# Mutating a minibinder against an Asp23 family protein

An arginine reached out from a helix of the target and hydrogen-bonded to the binder's backbone. Beside it lay a small hydrophobic patch and the exposed edge of a β-strand. The target was an Asp23 family protein from Streptosporangiaceae, and its partner was a 64-residue minibinder.

Target sequence: MTPAGSNPETAAGTDTGPDLGAGVIAERVRGCPGVAKLSGGPFGTVATYLPGDRLTGVSVDERAVEIAIVATLDRPLPEIADEVRRAVADLVGERRVNVRIDDIMERS

Starting binder: PRLPQTWKEIKEFARKHDIELERNGLSITIHQDGSITIRGYSEKEKRLARLLKKKYGDKVKVAN

Predicted starting complex, target first:
């Protein structure tokens, strides 16, 4: 019952690739005018686990990035998706980007 | 007829079929290739998703 886990594995490691982390992706997505907030949906299935944290609305794997949002305005939905894709294009490499819109947030 | 582009257009289509679209009742995924996947969370929104699939064909997928 002794937790003899090793902690000094990649603590000092640095990834210099353009797909560094879901945190930078989430920051970019939150900056899009068409995005009100990130969404994990009712089951929280779109999420990334970071050291000591959990990031909702972004999931990255080898072939794809999934981004789930609540949209802000009643604009053409493909335009909102394209805005999100362009905001993260330099971070995702060759991965496909799927944008899921779970809701729209009316201002009034 | 072309695929509805906005949430308002989807609500108008639903009203024509006697469906009142609720918030949180519908989710739409826009794929990289321009196709869409529609998920309805209640019986009436699942019906709406199937009606959209029926009318717009291969551009629309329905998910559970």
């Amino acid at each position: 019952m002794t937790p003899a886990g090793s902690n000094p594995e990649t603590a000092a490691g640095t990834d210099t690739g353009p797909d560094l982390g879901a945190g930078v992706i989430a920051e970019r997505v939150r900056g899009c005018p068409g995005v009100a907030k990130l969404s994990g949906g009712p089951f929280g299935t779109v999420a990334t686990y970071l050291p000591g944290d959990r990031l909702t609305g972004v999931s990255v794997d080898e072939r794809a990035v999934e981004i789930a949002i609540v949209a802000t305005l009643d604009r053409p939905l493909p335009e909102i998706a394209d805005e999100v894709r362009r905001a993260v294009a330099d971070l995702v490499g060759e991965r496909r980007v799927n944008v899921r819109i779970d809701d729209i947030m009316e201002r009034s | 007829p072309r695929l509805p582009q906005t949430w308002k257009e989807i609500k108008e289509f639903a009203r024509k079929h006697d469906i009142e679209l609720e918030r949180n009742g519908l989710s739409i995924t826009i794929h990289q290739d321009g196709s869409i996947t529609i998920r309805g969370y209640s019986e009436k929104e699942k019906r709406l998703a199937r009606l959209l699939k029926k009318k717009y064909g291969d551009k629309v997928k329905v998910a559970n």

That arginine was target R85. The binder's first strand ran alongside the target's, with binder I28 and I30 pairing through their backbones with target I101 and V99. The binder's opening loop and first helix met the target around D74 to L77. All structures and binding effects here were computed, and none was tested by experiment.

Candidate 1. The mutations were W7→K and K11→Y in the first helix and S27→N in the strand. W7 had rested against target L77, I101 and I104, K11 had grazed E106, and S27 had hydrogen-bonded to D102. With these changes present, the binder's hold was predicted to loosen. K7 now met target A71, L73 and I104, Y11 reached L73, I104 and M105, and N27 kept the D102 bond. The new contacts may not have repaid the loss of tryptophan's packing.

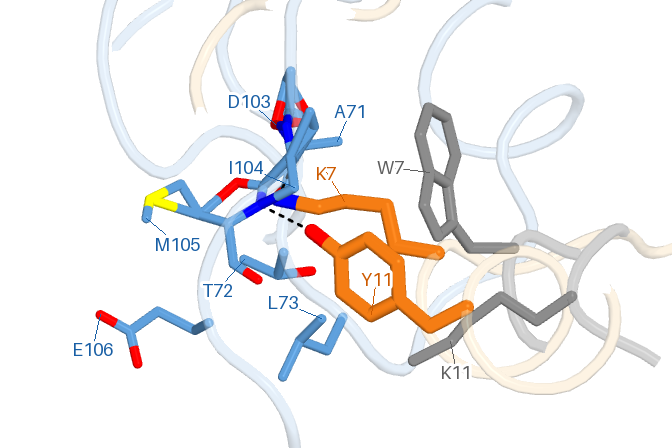
W7→K and K11→Y near target A71, L73, I104 and M105, with old side chains gray, new ones orange and target residues blue. The close-ups each come from a single predicted structure, whose polar contacts are dashed; the text follows the consensus of the predictions, so the two can differ.

Candidate 2. The starting design next received Q5→H and L26→D. Loop residue Q5 had bonded backbone to backbone with target L77, while strand residue L26 had only brushed I101 and D102. As a result of the pair, predicted affinity fell sharply. The binder could not be placed reliably, leaving no contacts to interpret. A new charge near the target's acidic D102 was one possible cause.

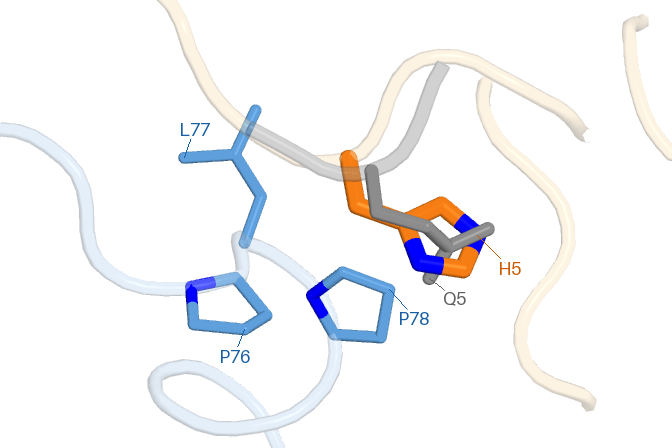
Q5→H beside target P76, L77 and P78.

Candidate 3. L26→Q and I28→T both changed the strand, where L26 had made little contact and I28 had paired with target I101. With these mutations, the modeled complex seemed more loosely bound. T28 kept the pairing and Q26 skimmed target D102, but binder S27 lost its hydrogen bond to D102. That loss, with nothing gained in return, may have contributed.

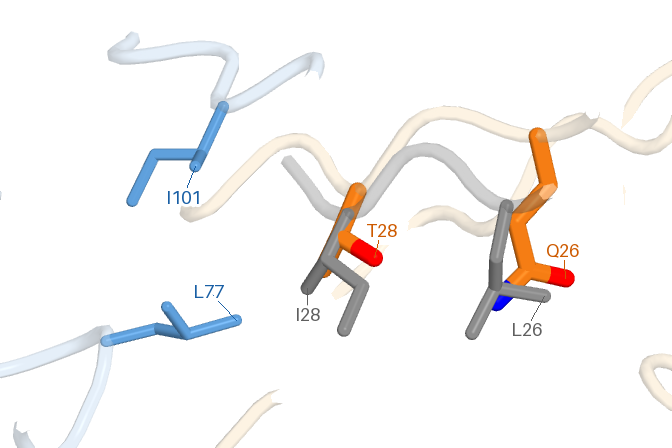
I28→T and L26→Q with target L77 and I101.

Candidate 4. This candidate combined Q5→E, R23→H and I30→M. Q5 had bonded to target L77, loop residue R23 had formed a salt bridge with D103, and I30 had sat against L77 and A81. The binder's grip was expected to stay about the same, so the starting design remained the running best. E5 kept the backbone bond, H23 hydrogen-bonded to target D103, and M30 added P78. Each replacement apparently covered its predecessor's role.

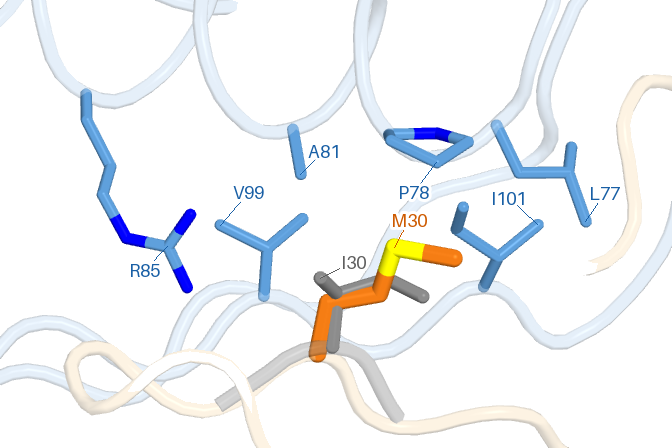
I30→M near target L77, P78 and A81.

Candidate 5. I30→F came with Q32→Y. I30 had touched target L77 and A81, and Q32, in the loop after the strand, had hydrogen-bonded to the backbone of V97. Computed affinity increased as a result, making this the running best. F30 spread across target L77, P78, A81 and I101, while Y32 lay against R96 and bonded through its backbone to N98. The phenyl ring probably filled the hydrophobic patch more fully, although neither mutation was tried alone.

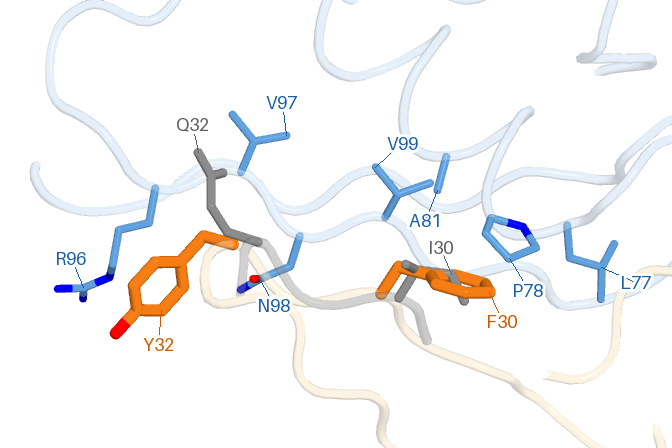
I30→F and Q32→Y with target L77, P78, A81, R96 and N98.

Candidate 6. E22→D and H31→Y accompanied two reversions, F30→I and Y32→Q. E22 had lacked a lasting contact, strand residue H31 had hydrogen-bonded to target N98, F30 had covered the patch, and Y32 had touched R96. With all four, the complex seemed less tightly bound in the prediction. Y31 still met target N98, but I30 missed I101, Q32 shifted to R85, and binder T29 left R100. Undoing the previous gain was the simplest explanation.

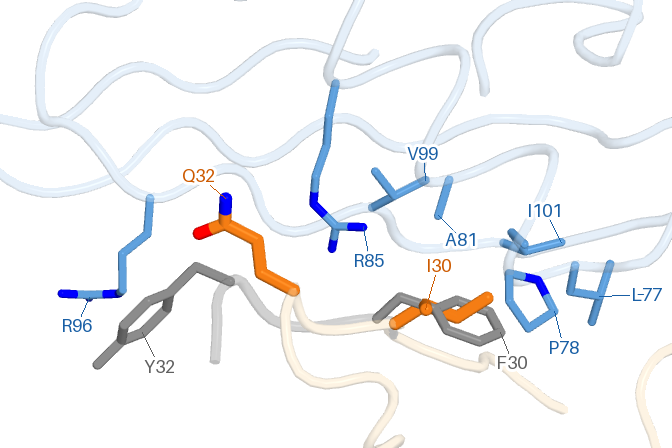
F30→I and Y32→Q with target L77, A81, R85, R96 and I101.

Candidate 7. The mutations were R23→E, L26→Q and I28→Q. R23 had formed its salt bridge with target D103, L26 had grazed I101 and D102, and I28 had paired with I101. Given these changes, the predicted hold was about the same, and they were not kept. E23 moved to target M105, Q28 stayed paired, and binder Q26 and N24 gained backbone bonds to D103. These may have offset losing the salt bridge and the bond from binder S27 to target D102.

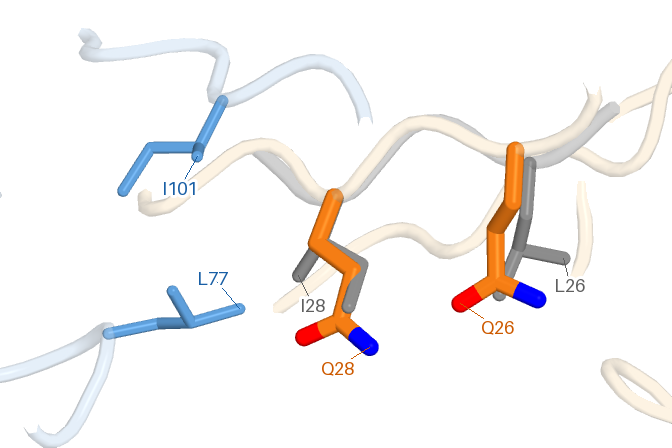
I28→Q and L26→Q with target L77 and I101.

Candidate 8. K16→E reversed a charge at a helix position with no lasting target contact, and L26→I reshaped a residue on the fringe of target I101 and D102. Predicted affinity held roughly level, leaving the running best in place. Neither new side chain gained a contact, which probably explained the indifference.

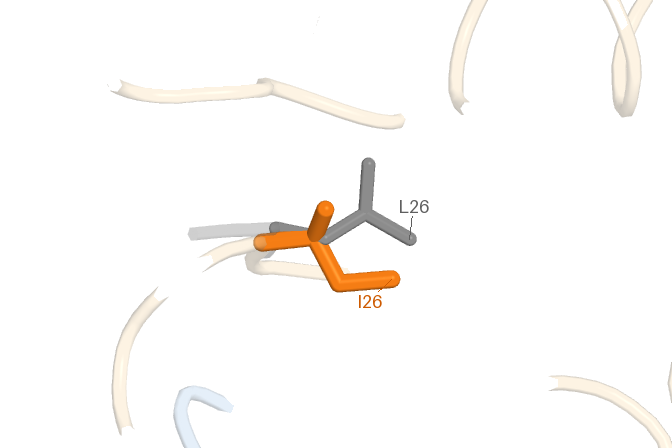
L26→I, with no target residue near enough to draw.

Candidate 9. L3→V, R23→H, H31→Y and D58→P arrived together. In the opening loop, L3 had brushed target P78. R23 had engaged D103, H31 had bonded to N98, and loop residue D58 had no regular partner. With this set, the modeled complex seemed more tightly bound, and it became the running best. V3 settled onto target P78, H23 hydrogen-bonded to D103, and Y31 lay against N98 while its backbone bonded to R85. Better packing at binder positions 3 and 31 was plausible, but the credit could not be divided.

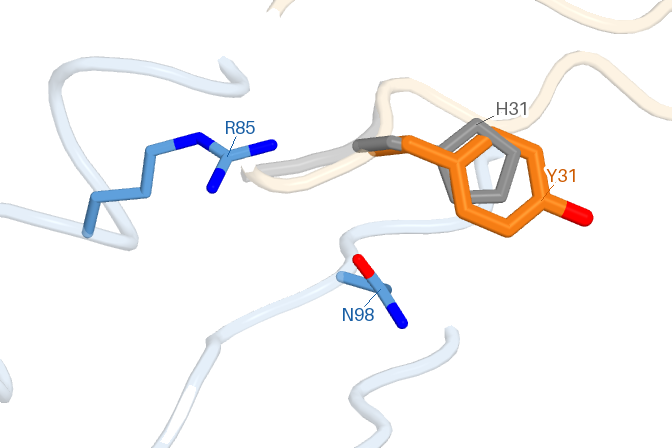
H31→Y beside target R85 and N98.

Candidate 10. This candidate carried H17→N, Y31→D, Y32→N and P58→D. The tyrosines had rested on target N98 and R96, while H17 and P58 had made no persistent contact. With these substitutions present, the binder's hold was predicted to loosen greatly. D31 kept the backbone bond to target R85 but lost N98, whereas N32 still touched R96 and bonded to R85 and V97. This suggested that the missing ring at position 31 mattered more than the added polar bonds.

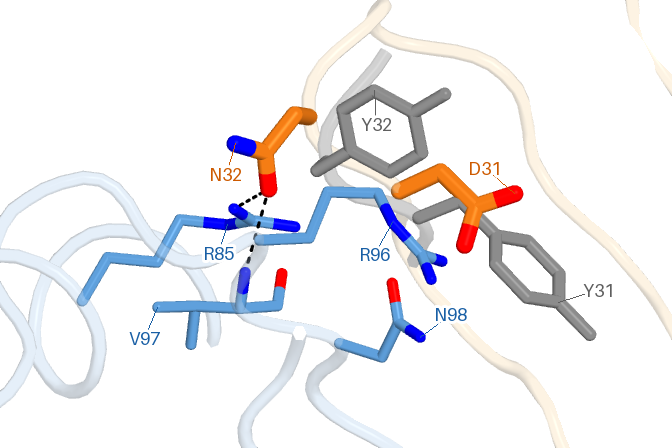
Y32→N and Y31→D with target R85, R96, V97 and N98.

Candidate 11. Next came R2→P in the opening loop, E12→D in the first helix, and Y32→P. Only Y32 had engaged the target, at R96 and N98. As a result of the three, computed affinity rose, and all passed into the running best. P2 and D12 made no stable contact, and P32 only skimmed the surface, so contacts did not explain the gain. Proline may have helped by stiffening the loops.

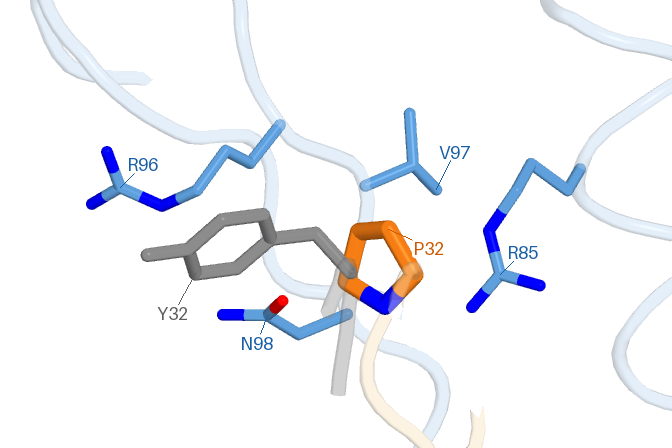
Y32→P near target R85, R96, V97 and N98.

Candidate 12. The mutations were H23→R, F30→I, Y31→N and P32→Q. H23 had bonded to target D103, F30 had filled the patch, Y31 had leaned on N98, and P32 had made only glancing contact. With these, the predicted complex seemed far more loosely bound. R23 restored the salt bridge and Q32 met target R85, but I30 lost P78 and N31 lost N98. Removing both neighboring rings was the likely cost.

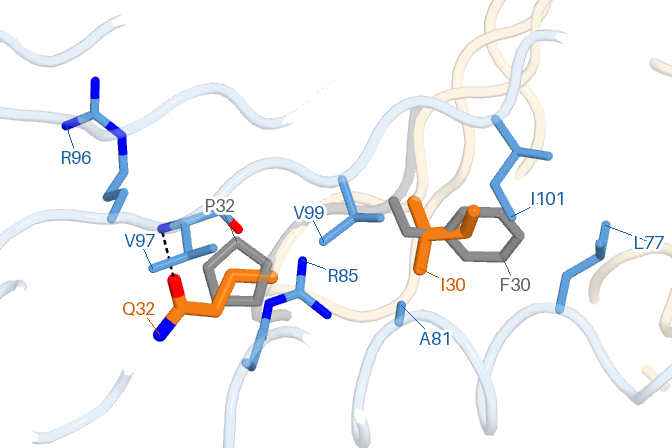
F30→I and P32→Q with target L77, A81, R85 and I101.

Candidate 13. Q5→V and K8→H accompanied F30→Q. Q5 had bonded to target L77, helix residue K8 had grazed D74, and F30 had covered the patch. Once these were in place, the expected hold weakened sharply. V5 kept its backbone bond and H8 made one to target D74. Q30 retained its backbone bonds but no longer reached I101, and its polar amide was probably a poor match for this nonpolar surface.

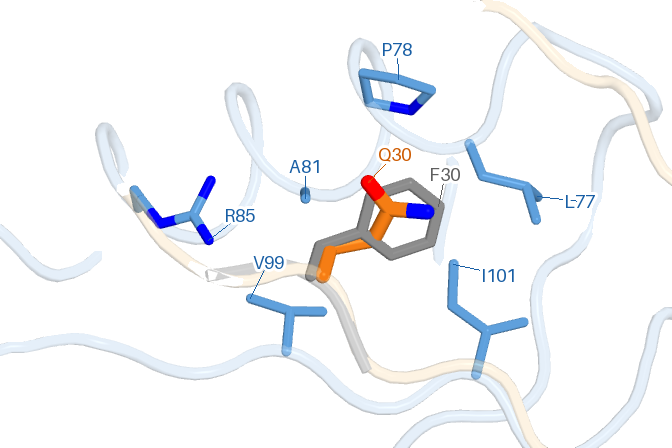
F30→Q among target L77, P78, A81 and I101.

Candidate 14. F30→I and P32→Q were now tried without other changes. F30 had spanned target L77, P78, A81 and I101, and P32 had hardly engaged. Predicted affinity decreased as a result. Q32 touched target R85, while I30 fell short of P78, again suggesting that reach mattered. The drop was smaller than in candidate 12, pointing to an extra cost there from H23→R, Y31→N or both.

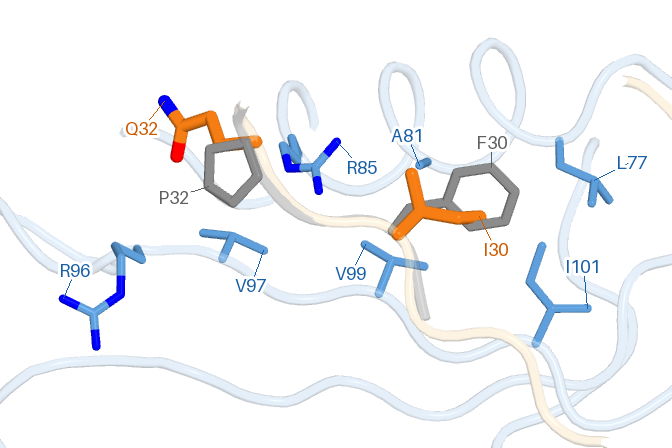
F30→I and P32→Q near target L77, A81, R85 and I101.

Candidate 15. This candidate joined I10→L, H23→I and Y31→R. Helix residue I10 had brushed target L77, H23 had bonded to D103, and Y31 had lain against N98. With the three mutations, the modeled complex seemed much more loosely bound. L10 remained peripheral, and I23 and R31 kept only faint contact, although binder P32 gained target V97. Isoleucine's side chain could not hydrogen-bond to D103, and arginine may have been unwelcome near target R85.

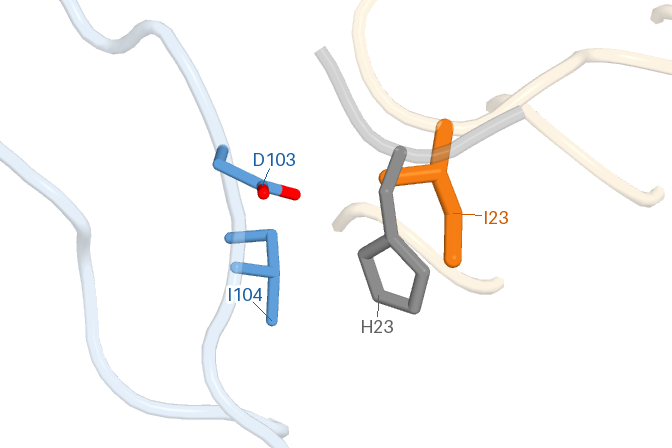
H23→I beside target D103 and I104.

Candidate 16. H17→N and E45→D changed the helices, K59→R a loop, and L26→I the strand. Of the old residues, only L26 had even grazed the target, at I101 and D102. With these present, the binder was predicted to hold about as firmly, and the running best stood. Contacts were unchanged, as seemed reasonable for mild substitutions outside the heart of the interface.

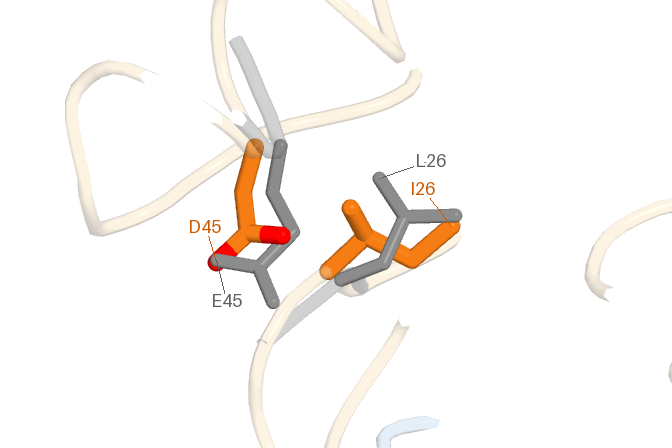
L26→I and E45→D, with no target residue close enough to show.

Candidate 17. W7→Y was paired with the loop mutation Y41→L. In the running best, W7 had rested on target I104 and Y41 on target P42. The resulting computed affinity was about the same, and neither was kept. Y7 touched target L73 and I104, while binder L41, S27 and R39 met target F43. One set of packing contacts had apparently been traded for a comparable one.

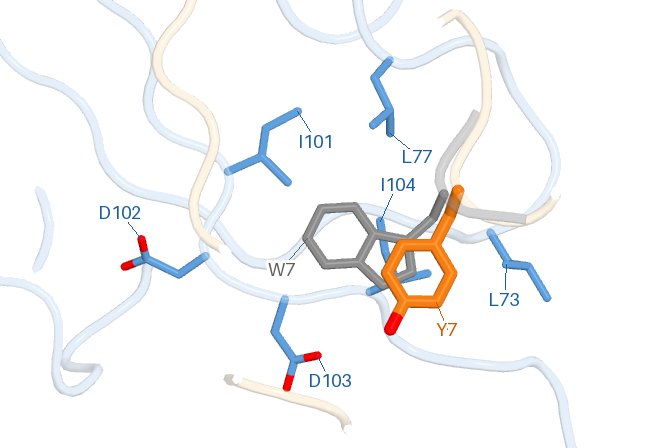
W7→Y with target L73, L77, I101 and I104.

Candidate 18. The mutations were I28→L, F30→Y, Y31→F and Y41→M. I28 had paired with target I101, F30 had covered the patch, and the tyrosines had touched target N98 and P42. With this combination, the predicted complex seemed far less tightly bound. L28, F31 and M41 preserved their contacts, and M41 added target F43. Y30, however, lost target L77, I101 and the bond to R85, so its hydroxyl may have forced the ring out of position.

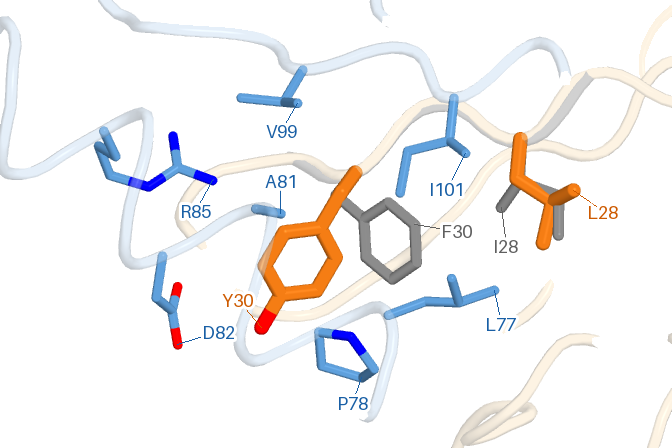
F30→Y and I28→L with target L77, P78, A81, R85 and I101.

The best design overall was candidate 11, with a confidently modeled interface and far better predicted binding than the start. It carried R2→P, L3→V, E12→D, R23→H, I30→F, H31→Y, Q32→P and D58→P.

Final binder: PPVPQTWKEIKDFARKHDIELEHNGLSITFYPDGSITIRGYSEKEKRLARLLKKKYGPKVKVAN

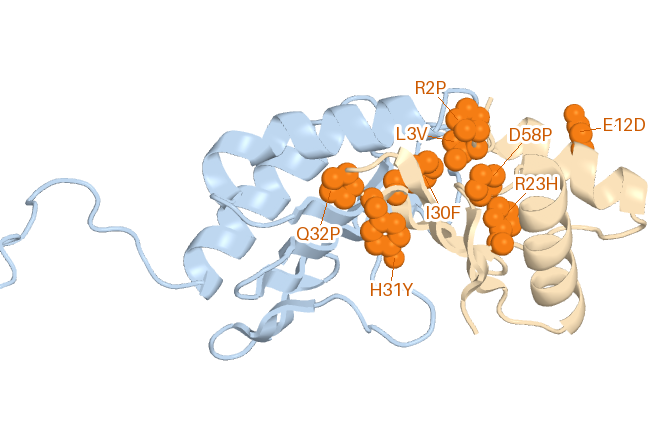
The final complex, with the target pale blue, the binder pale orange and side chains that differ from the start as orange spheres.

The predictions favored a binder anchored through its backbone, with positions 5, 28 and 30 bonded to target L77, I101 and V99, and position 30 also bonded to R85. Side-chain preferences were inferences, since mutations always came in groups. The clearest was phenylalanine at binder position 30, covering target L77, P78, A81 and I101. Supporting it were tyrosine at 31 against target N98, a hydrogen-bond donor such as histidine at 23 for D103, serine at 27 for D102, and an aromatic ring at 7 against I104. Proline suited position 32 despite making little contact.

The predictions disfavored designs that replaced F30 with isoleucine, glutamine or tyrosine, or that put a charged or small polar residue at 31. Lysine at 7, isoleucine at 23 and aspartate at 26 also appeared only in poorer candidates. Extra contacts elsewhere did not rescue predicted binding once the packing at binder positions 30 and 31 was disturbed.